# Antibody replacements against a CDGSH iron-sulfur domain-containing protein

Target, a CDGSH iron-sulfur domain-containing protein: MTDEVIIQYRKNGPYIVKGPAKLVDYEGNEYPITGTVALCRCGGSGNKPFCDGTHRRNGFQAEETLAGRTSQTRPTT

Starting antibody Fv, numbered sequentially along each chain: VH: QVQLQESGPGLVKPSETLSLTCTVSGFSVSSDSHHWVRQAPGKGLEWLGVITPKGGTEYNTPFTSRLTISVDTSKNQFSLKLSSVTAADTAVYYCARDDKDGTVHWGQGTLVTVSS VL: EIVLTQSPDFQSVTPKEKVTITCRASQSVINVLHWYQQKPDQSPKLLIKHASTLESGIPSRFSGSGSGTDFTLTINSLEAEDAATYYCQQDYIDPITFGQGTKLEIK

Computed backbone of the complex, before any changes:
Amino acid sequence: MTDEVIIQYRKNGPYIVKGPAKLVDYEGNEYPITGTVALCRCGGSGNKPFCDGTHRRNGFQAEETLAGRTSQTRPTT
Amino acid sequence: QVQLQESGPGLVKPSETLSLTCTVSGFSVSSDSHHWVRQAPGKGLEWLGVITPKGGTEYNTPFTSRLTISVDTSKNQFSLKLSSVTAADTAVYYCARDDKDGTVHWGQGTLVTVSS
Amino acid sequence: EIVLTQSPDFQSVTPKEKVTITCRASQSVINVLHWYQQKPDQSPKLLIKHASTLESGIPSRFSGSGSGTDFTLTINSLEAEDAATYYCQQDYIDPITFGQGTKLEIK
């Protein structure tokens, strides 16, 4: 149906990227995202940039939503 | 040595709320994430949800409308409430602590039977 | 949801033999795949974390390998006490899921 890439952040957890997309490091190396990939948000993963579950163990809290931000950024044309 | 101990009624009637408590010894309940996992008789393990040190919760998708996990720091306990139970909720219920080193510590488990 | 499929479901084995159990994930979990042992009427016991890291206190006859979607638990020279059900588990992408289990029995 759609080629839209979705980046969803979990409550108190990682960024979830639902492909198709490319993950590219600062040297230009690529990791293709053909399905779903979890990326570290808490900063504590032992296998960055990928999540390894550390957000559950280090007390990471981030419950912010995009409500209120979406109402101001995309006017109907 | 760290211990987790499940407690609660072993028999719950259909449509009622299953309520369990896990008492943590040796560490503060607020120092690590704590999980509930269940195992139906003769079946595999099913993750239910987690509560993090700062009280954030995540629930497995089938349980989001029925499950509440909470913590009581004054009693060093965390709890599970599962509403509207049926026979399919009959299982051994385990509590587990996920420590900072990635080691998981399990309680002994408690069987909860849902029956009239 | 990430489905973990173990093989075999059941295996009857002779002491001292090498045993291999596999776990296949429905999509990559990188290396965020763990192995548990569960003996009858006991709680699960963590054996291997992050595919290949042996948990403290676990005998060195246990080892894990793999990455991405294909993972292996190996028991070199099986002991009678290793009769148990073994589960793989991922916590890379919520919800946390387990494989269906592999039951090992001693001949």

All structures and effects on binding described here are predictions, with no measurement behind them.

## H:S33A

What happens when alanine replaces serine at H:33, in CDR-H1? (H: and L: mark the heavy and light chains; target residues have no prefix.)

The mutant ranks higher than the start and becomes the best design so far. Serine's hydrogen bond to the R56 backbone gives way to alanine resting against R56. Nearby, H:T52 meets R56, H:P53 meets R57 and the H:K54 backbone hydrogen-bonds to Q61, while the light chain loses contacts with D52, V37 and R10. The smaller side chain may let the heavy chain settle closer.

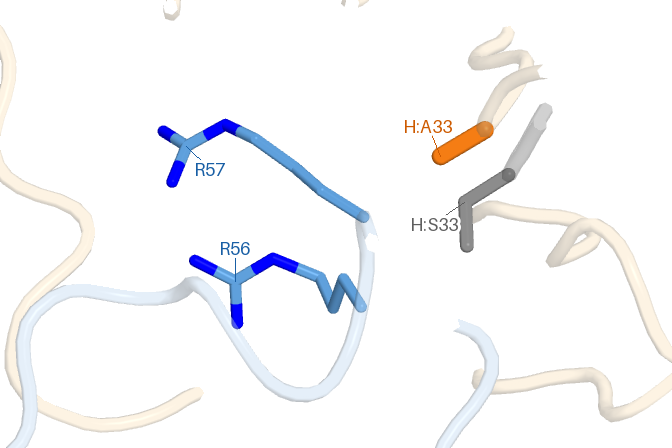
H:S33A beside R56 and R57, with the old side chain gray, the new one orange and target residues blue. Each close-up shows one of several predicted models, with close polar atoms joined by dashes; the discussion ignores those that don't recur across predictions.

## H:V50D, L:Y92I and L:I93F

How does an aspartate in CDR-H2 fare alongside two hydrophobic replacements in CDR-L3?

It ranks far lower, with no reliably predicted binding mode. L:Y92 normally hydrogen-bonds to the A38 backbone and lies against A38 and C51, while L:I93 touches T36 and A38. An isoleucine side chain cannot make that bond, though the bulkier L:F93 or the new charge at H:50, on the fringe of R56, could also matter.

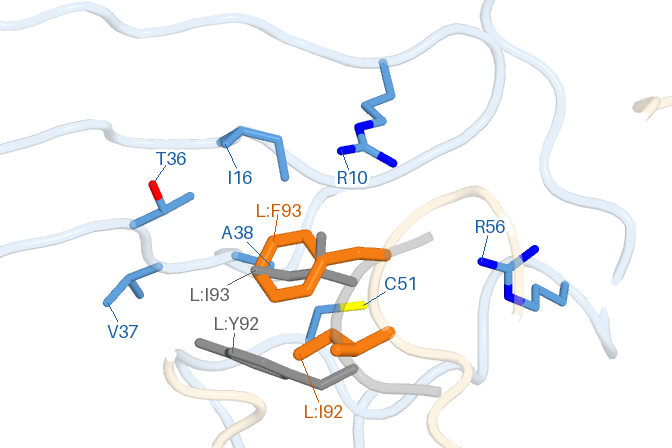
L:Y92I and L:I93F near T36, V37, A38 and C51.

## H:D98E and L:I30R

What follows from a longer acid in CDR-H3 and an arginine in CDR-L1?

The ranking is about the same, and neither replacement is kept. The antibody adopts a different pose: H:98 trades its salt bridge with R57 for hydrogen bonds to T36, and L:30 leaves F50 to pair with E4. The tie therefore says little about how either residue suits the original site.

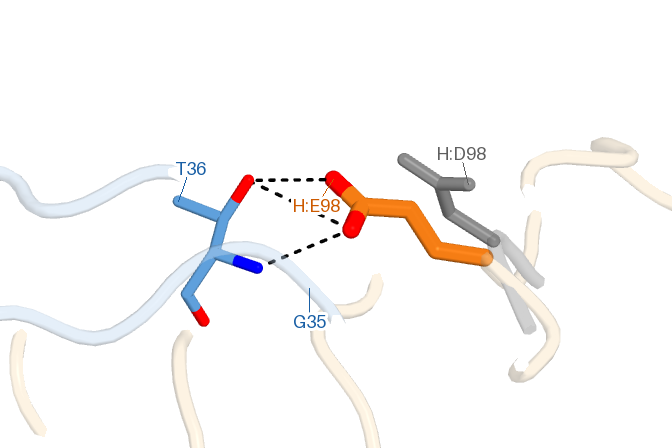
H:D98E near G35 and T36, with the old binder laid onto the new pose.

## L:I30T

Does a small polar residue suit this CDR-L1 position?

The mutant ranks about level with the best design so far and is set aside. Threonine retains isoleucine's contact with F50 and adds a hydrogen bond to N47, while L:I93 loses touch with A38. Gain and loss may cancel.

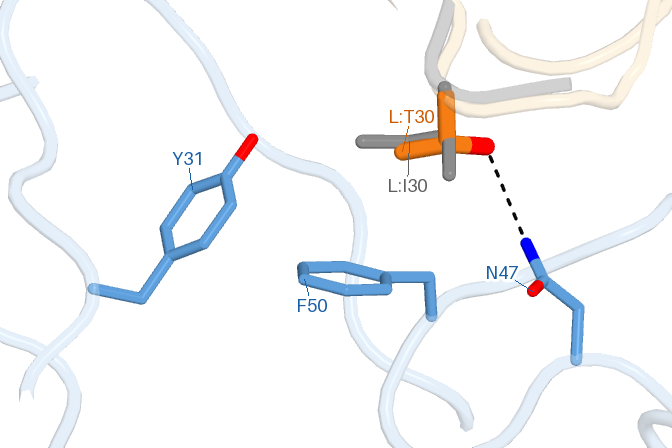
L:I30T with the target's Y31, N47 and F50.

## L:N31D

What if the neighboring amide becomes an acid?

The ranking hardly moves, and asparagine stays. Its hydrogen bond to N47 dwindles to a glancing contact with aspartate, suggesting that the bond contributes little.

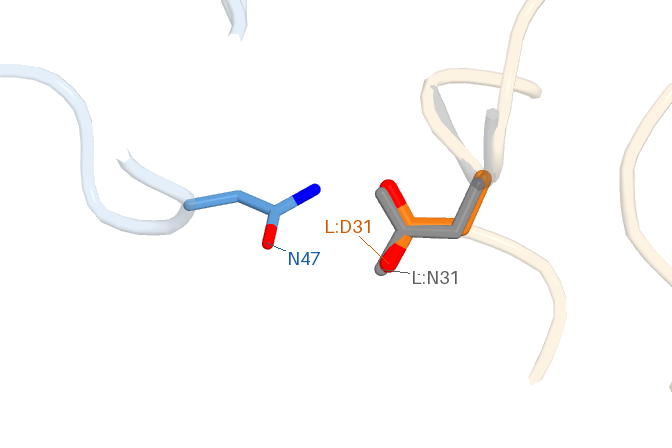
L:N31D beside N47.

## H:H35D, H:P53N and L:I30Y

How do these replacements across CDR-H1, CDR-H2 and CDR-L1 combine?

They rank far lower, and the antibody cannot be placed with confidence. Beforehand, H:H35 grazes R56, H:P53 sits against R57 and G59, and L:I30 touches F50. Losing proline may loosen CDR-H2, but that effect cannot be separated from the others.

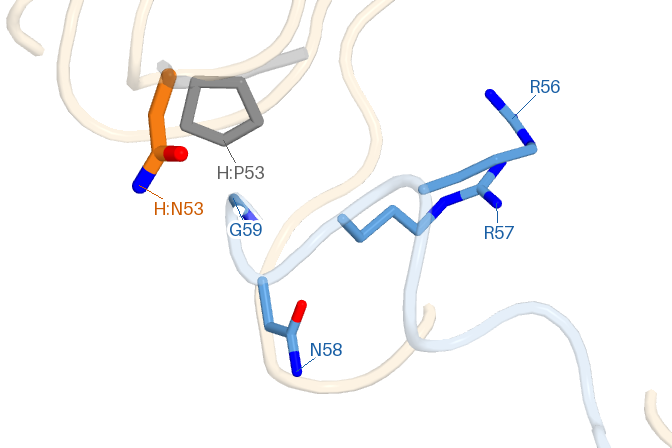
H:P53N near R56, R57, N58 and G59.

## L:Y92W, L:I93A and L:I96L

What comes of reshaping three side chains in CDR-L3?

This mutant ranks far lower and has no dependable pose. The original residues cover T36, A38, C51 and, through L:I96, R56. All three replacements are hydrophobic, so shape or tyrosine's hydrogen bond probably matters beyond hydrophobicity alone.

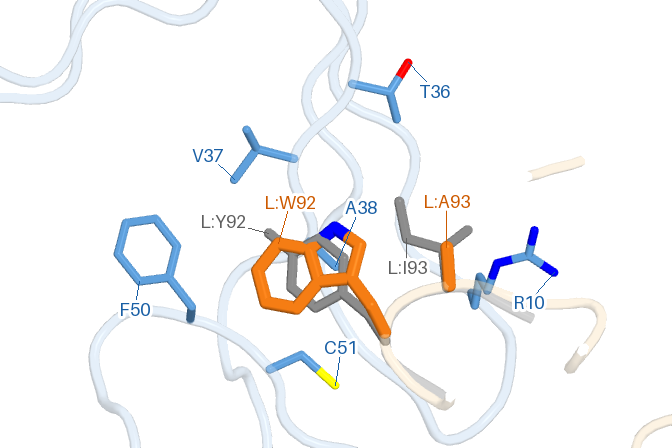
L:Y92W and L:I93A near T36, A38, F50 and C51.

## H:P53W, L:I30L and L:Y92W

Where does a mutant with two new tryptophans and a CDR-L1 leucine rank?

It falls far lower, leaving the binding mode uncertain. Tryptophan could crowd R57 and G59, where proline fits, or A38 and C51, where tyrosine fits. Leucine also changes the branching next to F50, so no single cause is established.

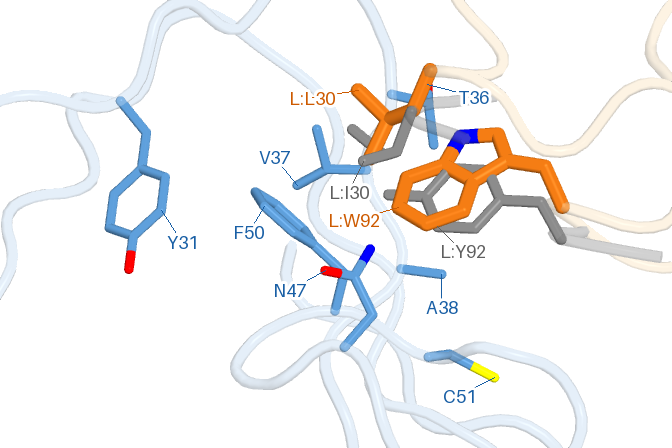
L:Y92W and L:I30L near A38, N47, F50 and C51.

## H:K54Q, L:N31Y and L:D91Y

What do a glutamine in CDR-H2 and tyrosines in CDR-L1 and CDR-L3 do?

Together they rank far lower, with no trustworthy complex predicted. In the best design so far, H:K54 contacts G59 and Q61, L:N31 bonds to N47, and L:D91 forms salt bridges with R56 and R57. Removing an acid beside two arginines is a plausible contributor.

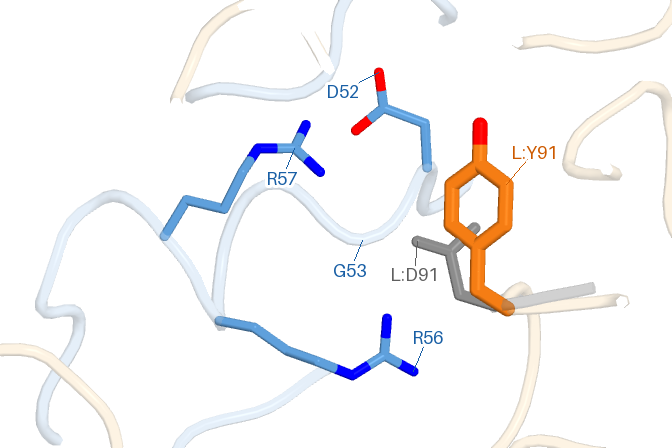
L:D91Y near D52, G53, R56 and R57.

## L:N31Y

How does the CDR-L1 tyrosine behave alone?

It ranks lower. The ring leans on N47 in place of asparagine's hydrogen bond. Since aspartate gives up that bond at no evident cost, tyrosine's bulk is the likelier problem.

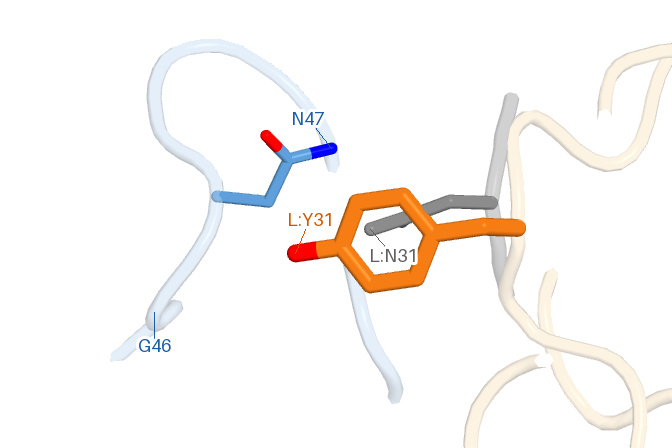
L:N31Y beside G46 and N47.

## H:A33S, H:T52R and L:I30L

What if serine returns to CDR-H1, joined by arginine in CDR-H2 and leucine in CDR-L1?

The result ranks far lower, and its pose is unresolved. H:A33 and H:T52 both rest against R56, so a long positive side chain there could bring crowding and repulsion. The reversion and the leucine beside F50 may share the blame.

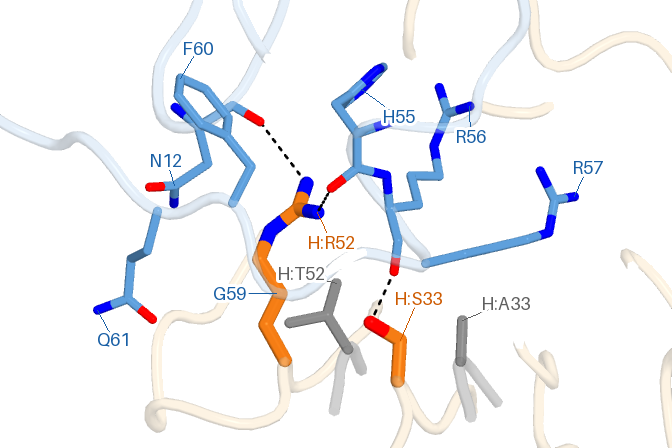
H:T52R and H:A33S near R56, R57, G59 and Q61.

## L:N31I, L:V32M and L:Y92K

How do two hydrophobic CDR-L1 replacements fare with a lysine in CDR-L3?

They rank far lower, without a credible pose. The original residues contact N47, D52 and the A38 and C51 patch, respectively. Lysine lacks tyrosine's flat ring and may suit that patch poorly, although methionine could also crowd D52.

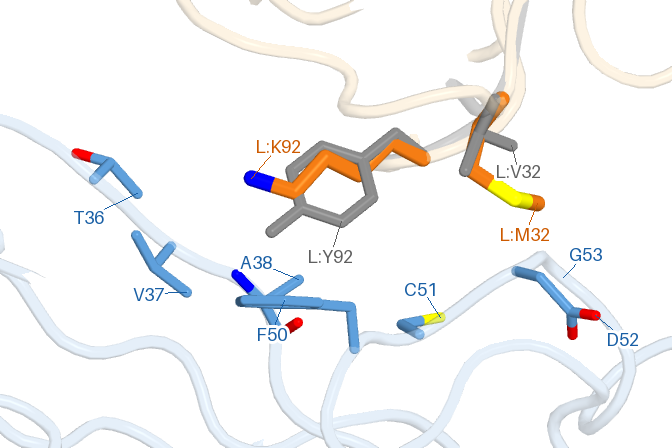
L:Y92K and L:V32M near A38, C51 and D52, with the mutant laid onto the earlier design's pose.

## H:D98L

What is the effect of leucine alone at this CDR-H3 position?

The mutant ranks far lower and can no longer be positioned reliably. Aspartate lies against R57 and forms a salt bridge with it. Leucine is similarly branched but nonpolar, which suggests that R57 needs a polar, preferably negative, partner here.

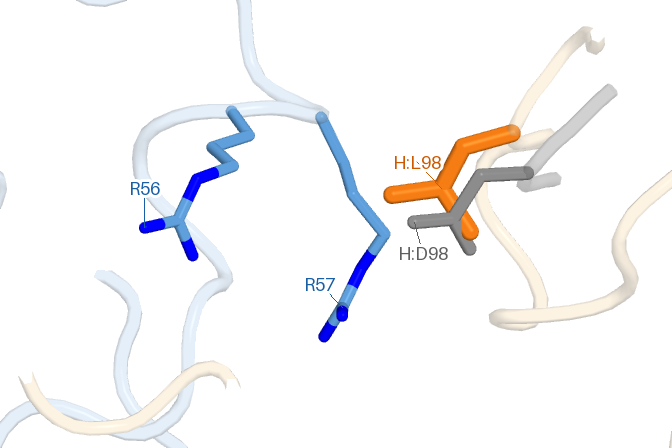
H:D98L beside R56 and R57.

## H:G56S and L:D94G

What happens when CDR-H2 loses a glycine and CDR-L3 gains one?

The pair ranks higher, and both replacements are carried forward. Serine hydrogen-bonds to Q61, which glycine scarcely reaches. At L:94, a salt bridge with R56 gives way to a backbone hydrogen bond with R10. L:D91 also loses its bridge to R56, and H:P53 shifts from G59 to N58. The new bonds, perhaps helped by glycine's flexibility, seem to outweigh the lost charge pairs, but neither replacement can be credited alone.

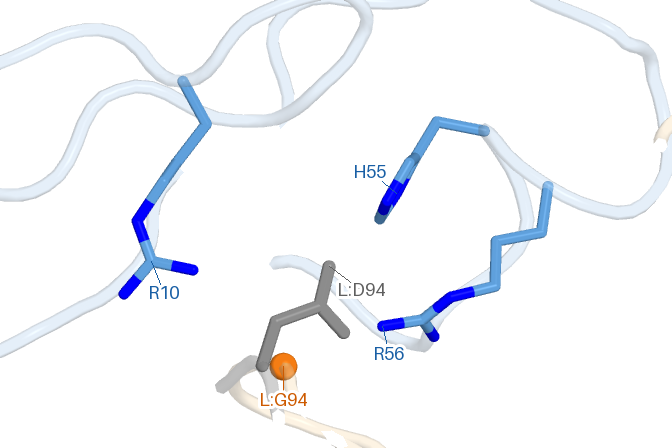
L:D94G near R10, H55 and R56 of the target.

## L:Q27L, L:I30T and L:N31S

How does the design respond to three replacements within CDR-L1?

It ranks higher, making this the best design so far. L:T30 keeps the F50 contact and takes over hydrogen bonding to N47, which L:S31 only brushes. Leucine at L:27, like glutamine, just skims T36. L:I30T alone is neutral in the earlier design, and the contacts do not clearly explain this gain.

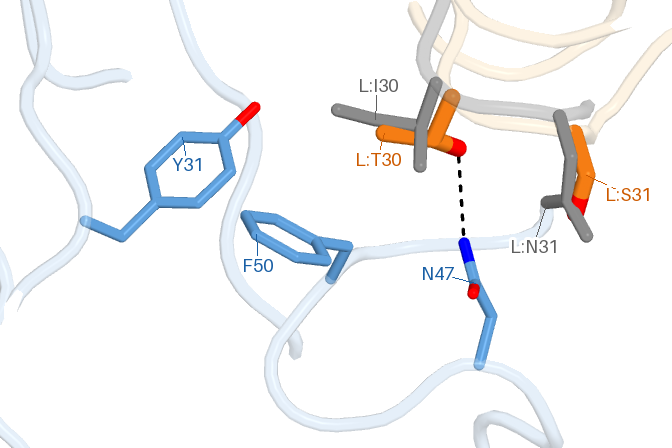
L:I30T and L:N31S with the target's Y31, N47 and F50.

## H:E58L, L:D91Y and L:G94F

What results from a leucine in CDR-H2 and two aromatic rings in CDR-L3?

The ranking is far lower, and no convincing pose emerges. By this stage H:E58 pairs with R56, L:D91 pairs with R57, and the L:G94 backbone bonds to R10. Removing both acids while adding bulk probably suits this arginine-rich surface poorly.

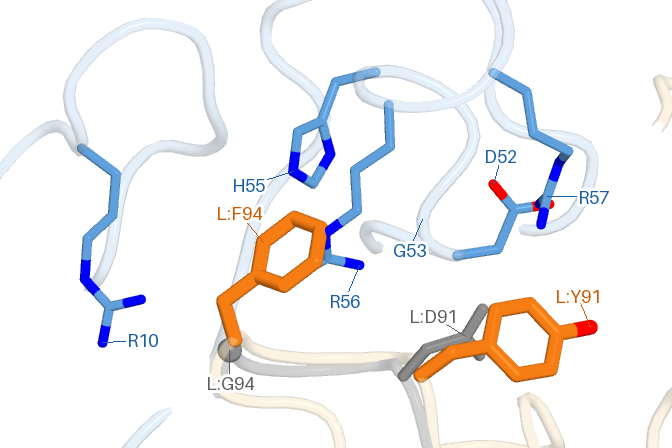
L:G94F and L:D91Y near R10, R56 and R57, with the mutant laid onto the earlier design's pose.

## H:D98Q and L:L27F

How does an amide in CDR-H3 fare with phenylalanine in CDR-L1?

This mutant ranks lower and is not kept. Phenylalanine makes fuller contact with T36. Glutamine still lies against R57 but cannot form aspartate's salt bridge, and L:D91 loses its own bridge to R57. The lost charge pairing probably outweighs the added contact.

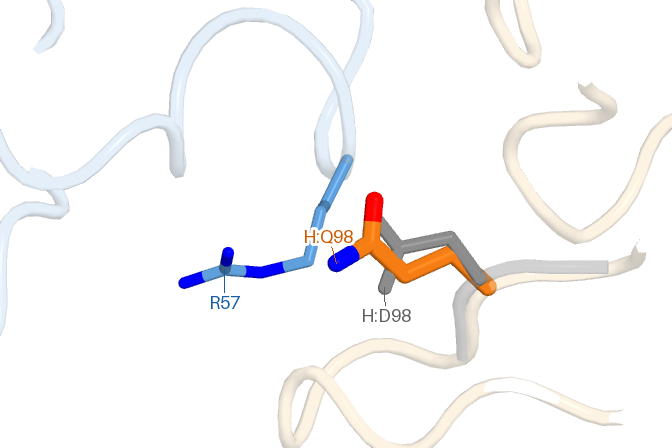
H:D98Q beside R57.

## The resulting design and what the target wants

The best design overall carries H:S33A, H:G56S, L:Q27L, L:I30T, L:N31S and L:D94G. It ranks far higher than the start, and its interface is predicted with moderate confidence.

Its sequence: VH: QVQLQESGPGLVKPSETLSLTCTVSGFSVSSDAHHWVRQAPGKGLEWLGVITPKGSTEYNTPFTSRLTISVDTSKNQFSLKLSSVTAADTAVYYCARDDKDGTVHWGQGTLVTVSS VL: EIVLTQSPDFQSVTPKEKVTITCRASLSVTSVLHWYQQKPDQSPKLLIKHASTLESGIPSRFSGSGSGTDFTLTINSLEAEDAATYYCQQDYIGPITFGQGTKLEIK

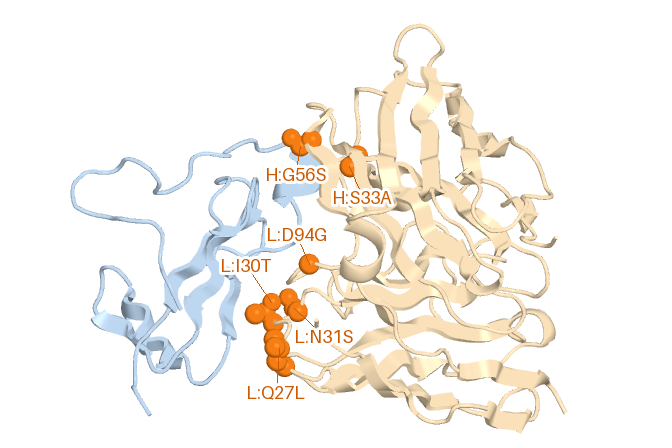
The whole final complex, with the target pale blue, the binder pale orange and side chains that differ from the start as orange spheres.

The predictions favor acids facing the target's helical arginines: H:D98 and L:D91 at R57, and H:E58 at R56. The evidence is clearest for H:D98, the only one replaced alone. Not every acid is needed, since the design improves in a mutant with glycine at L:94, whose backbone bonds to R10.

They also favor keeping the hydrophobic contacts of CDR-L3, with L:Y92 on A38 and C51, L:I93 on I16 and A38, and L:I96 on R56. Tyrosine supplies both a ring and a hydrogen bond, and every mutant lacking it ranks far lower, though each carries other replacements.

Around these positions, compact side chains fare best: alanine at H:33, threonine and proline at H:52 and H:53 along R56 to G59, valine at L:32 against D52, and small hydroxyl-bearing residues at H:56 and L:30 for Q61 and N47. The predictions argue against a bulky ring at L:31 and against removing the acids that face R57. Less certainly, they disfavor large or positive replacements next to the target's arginines.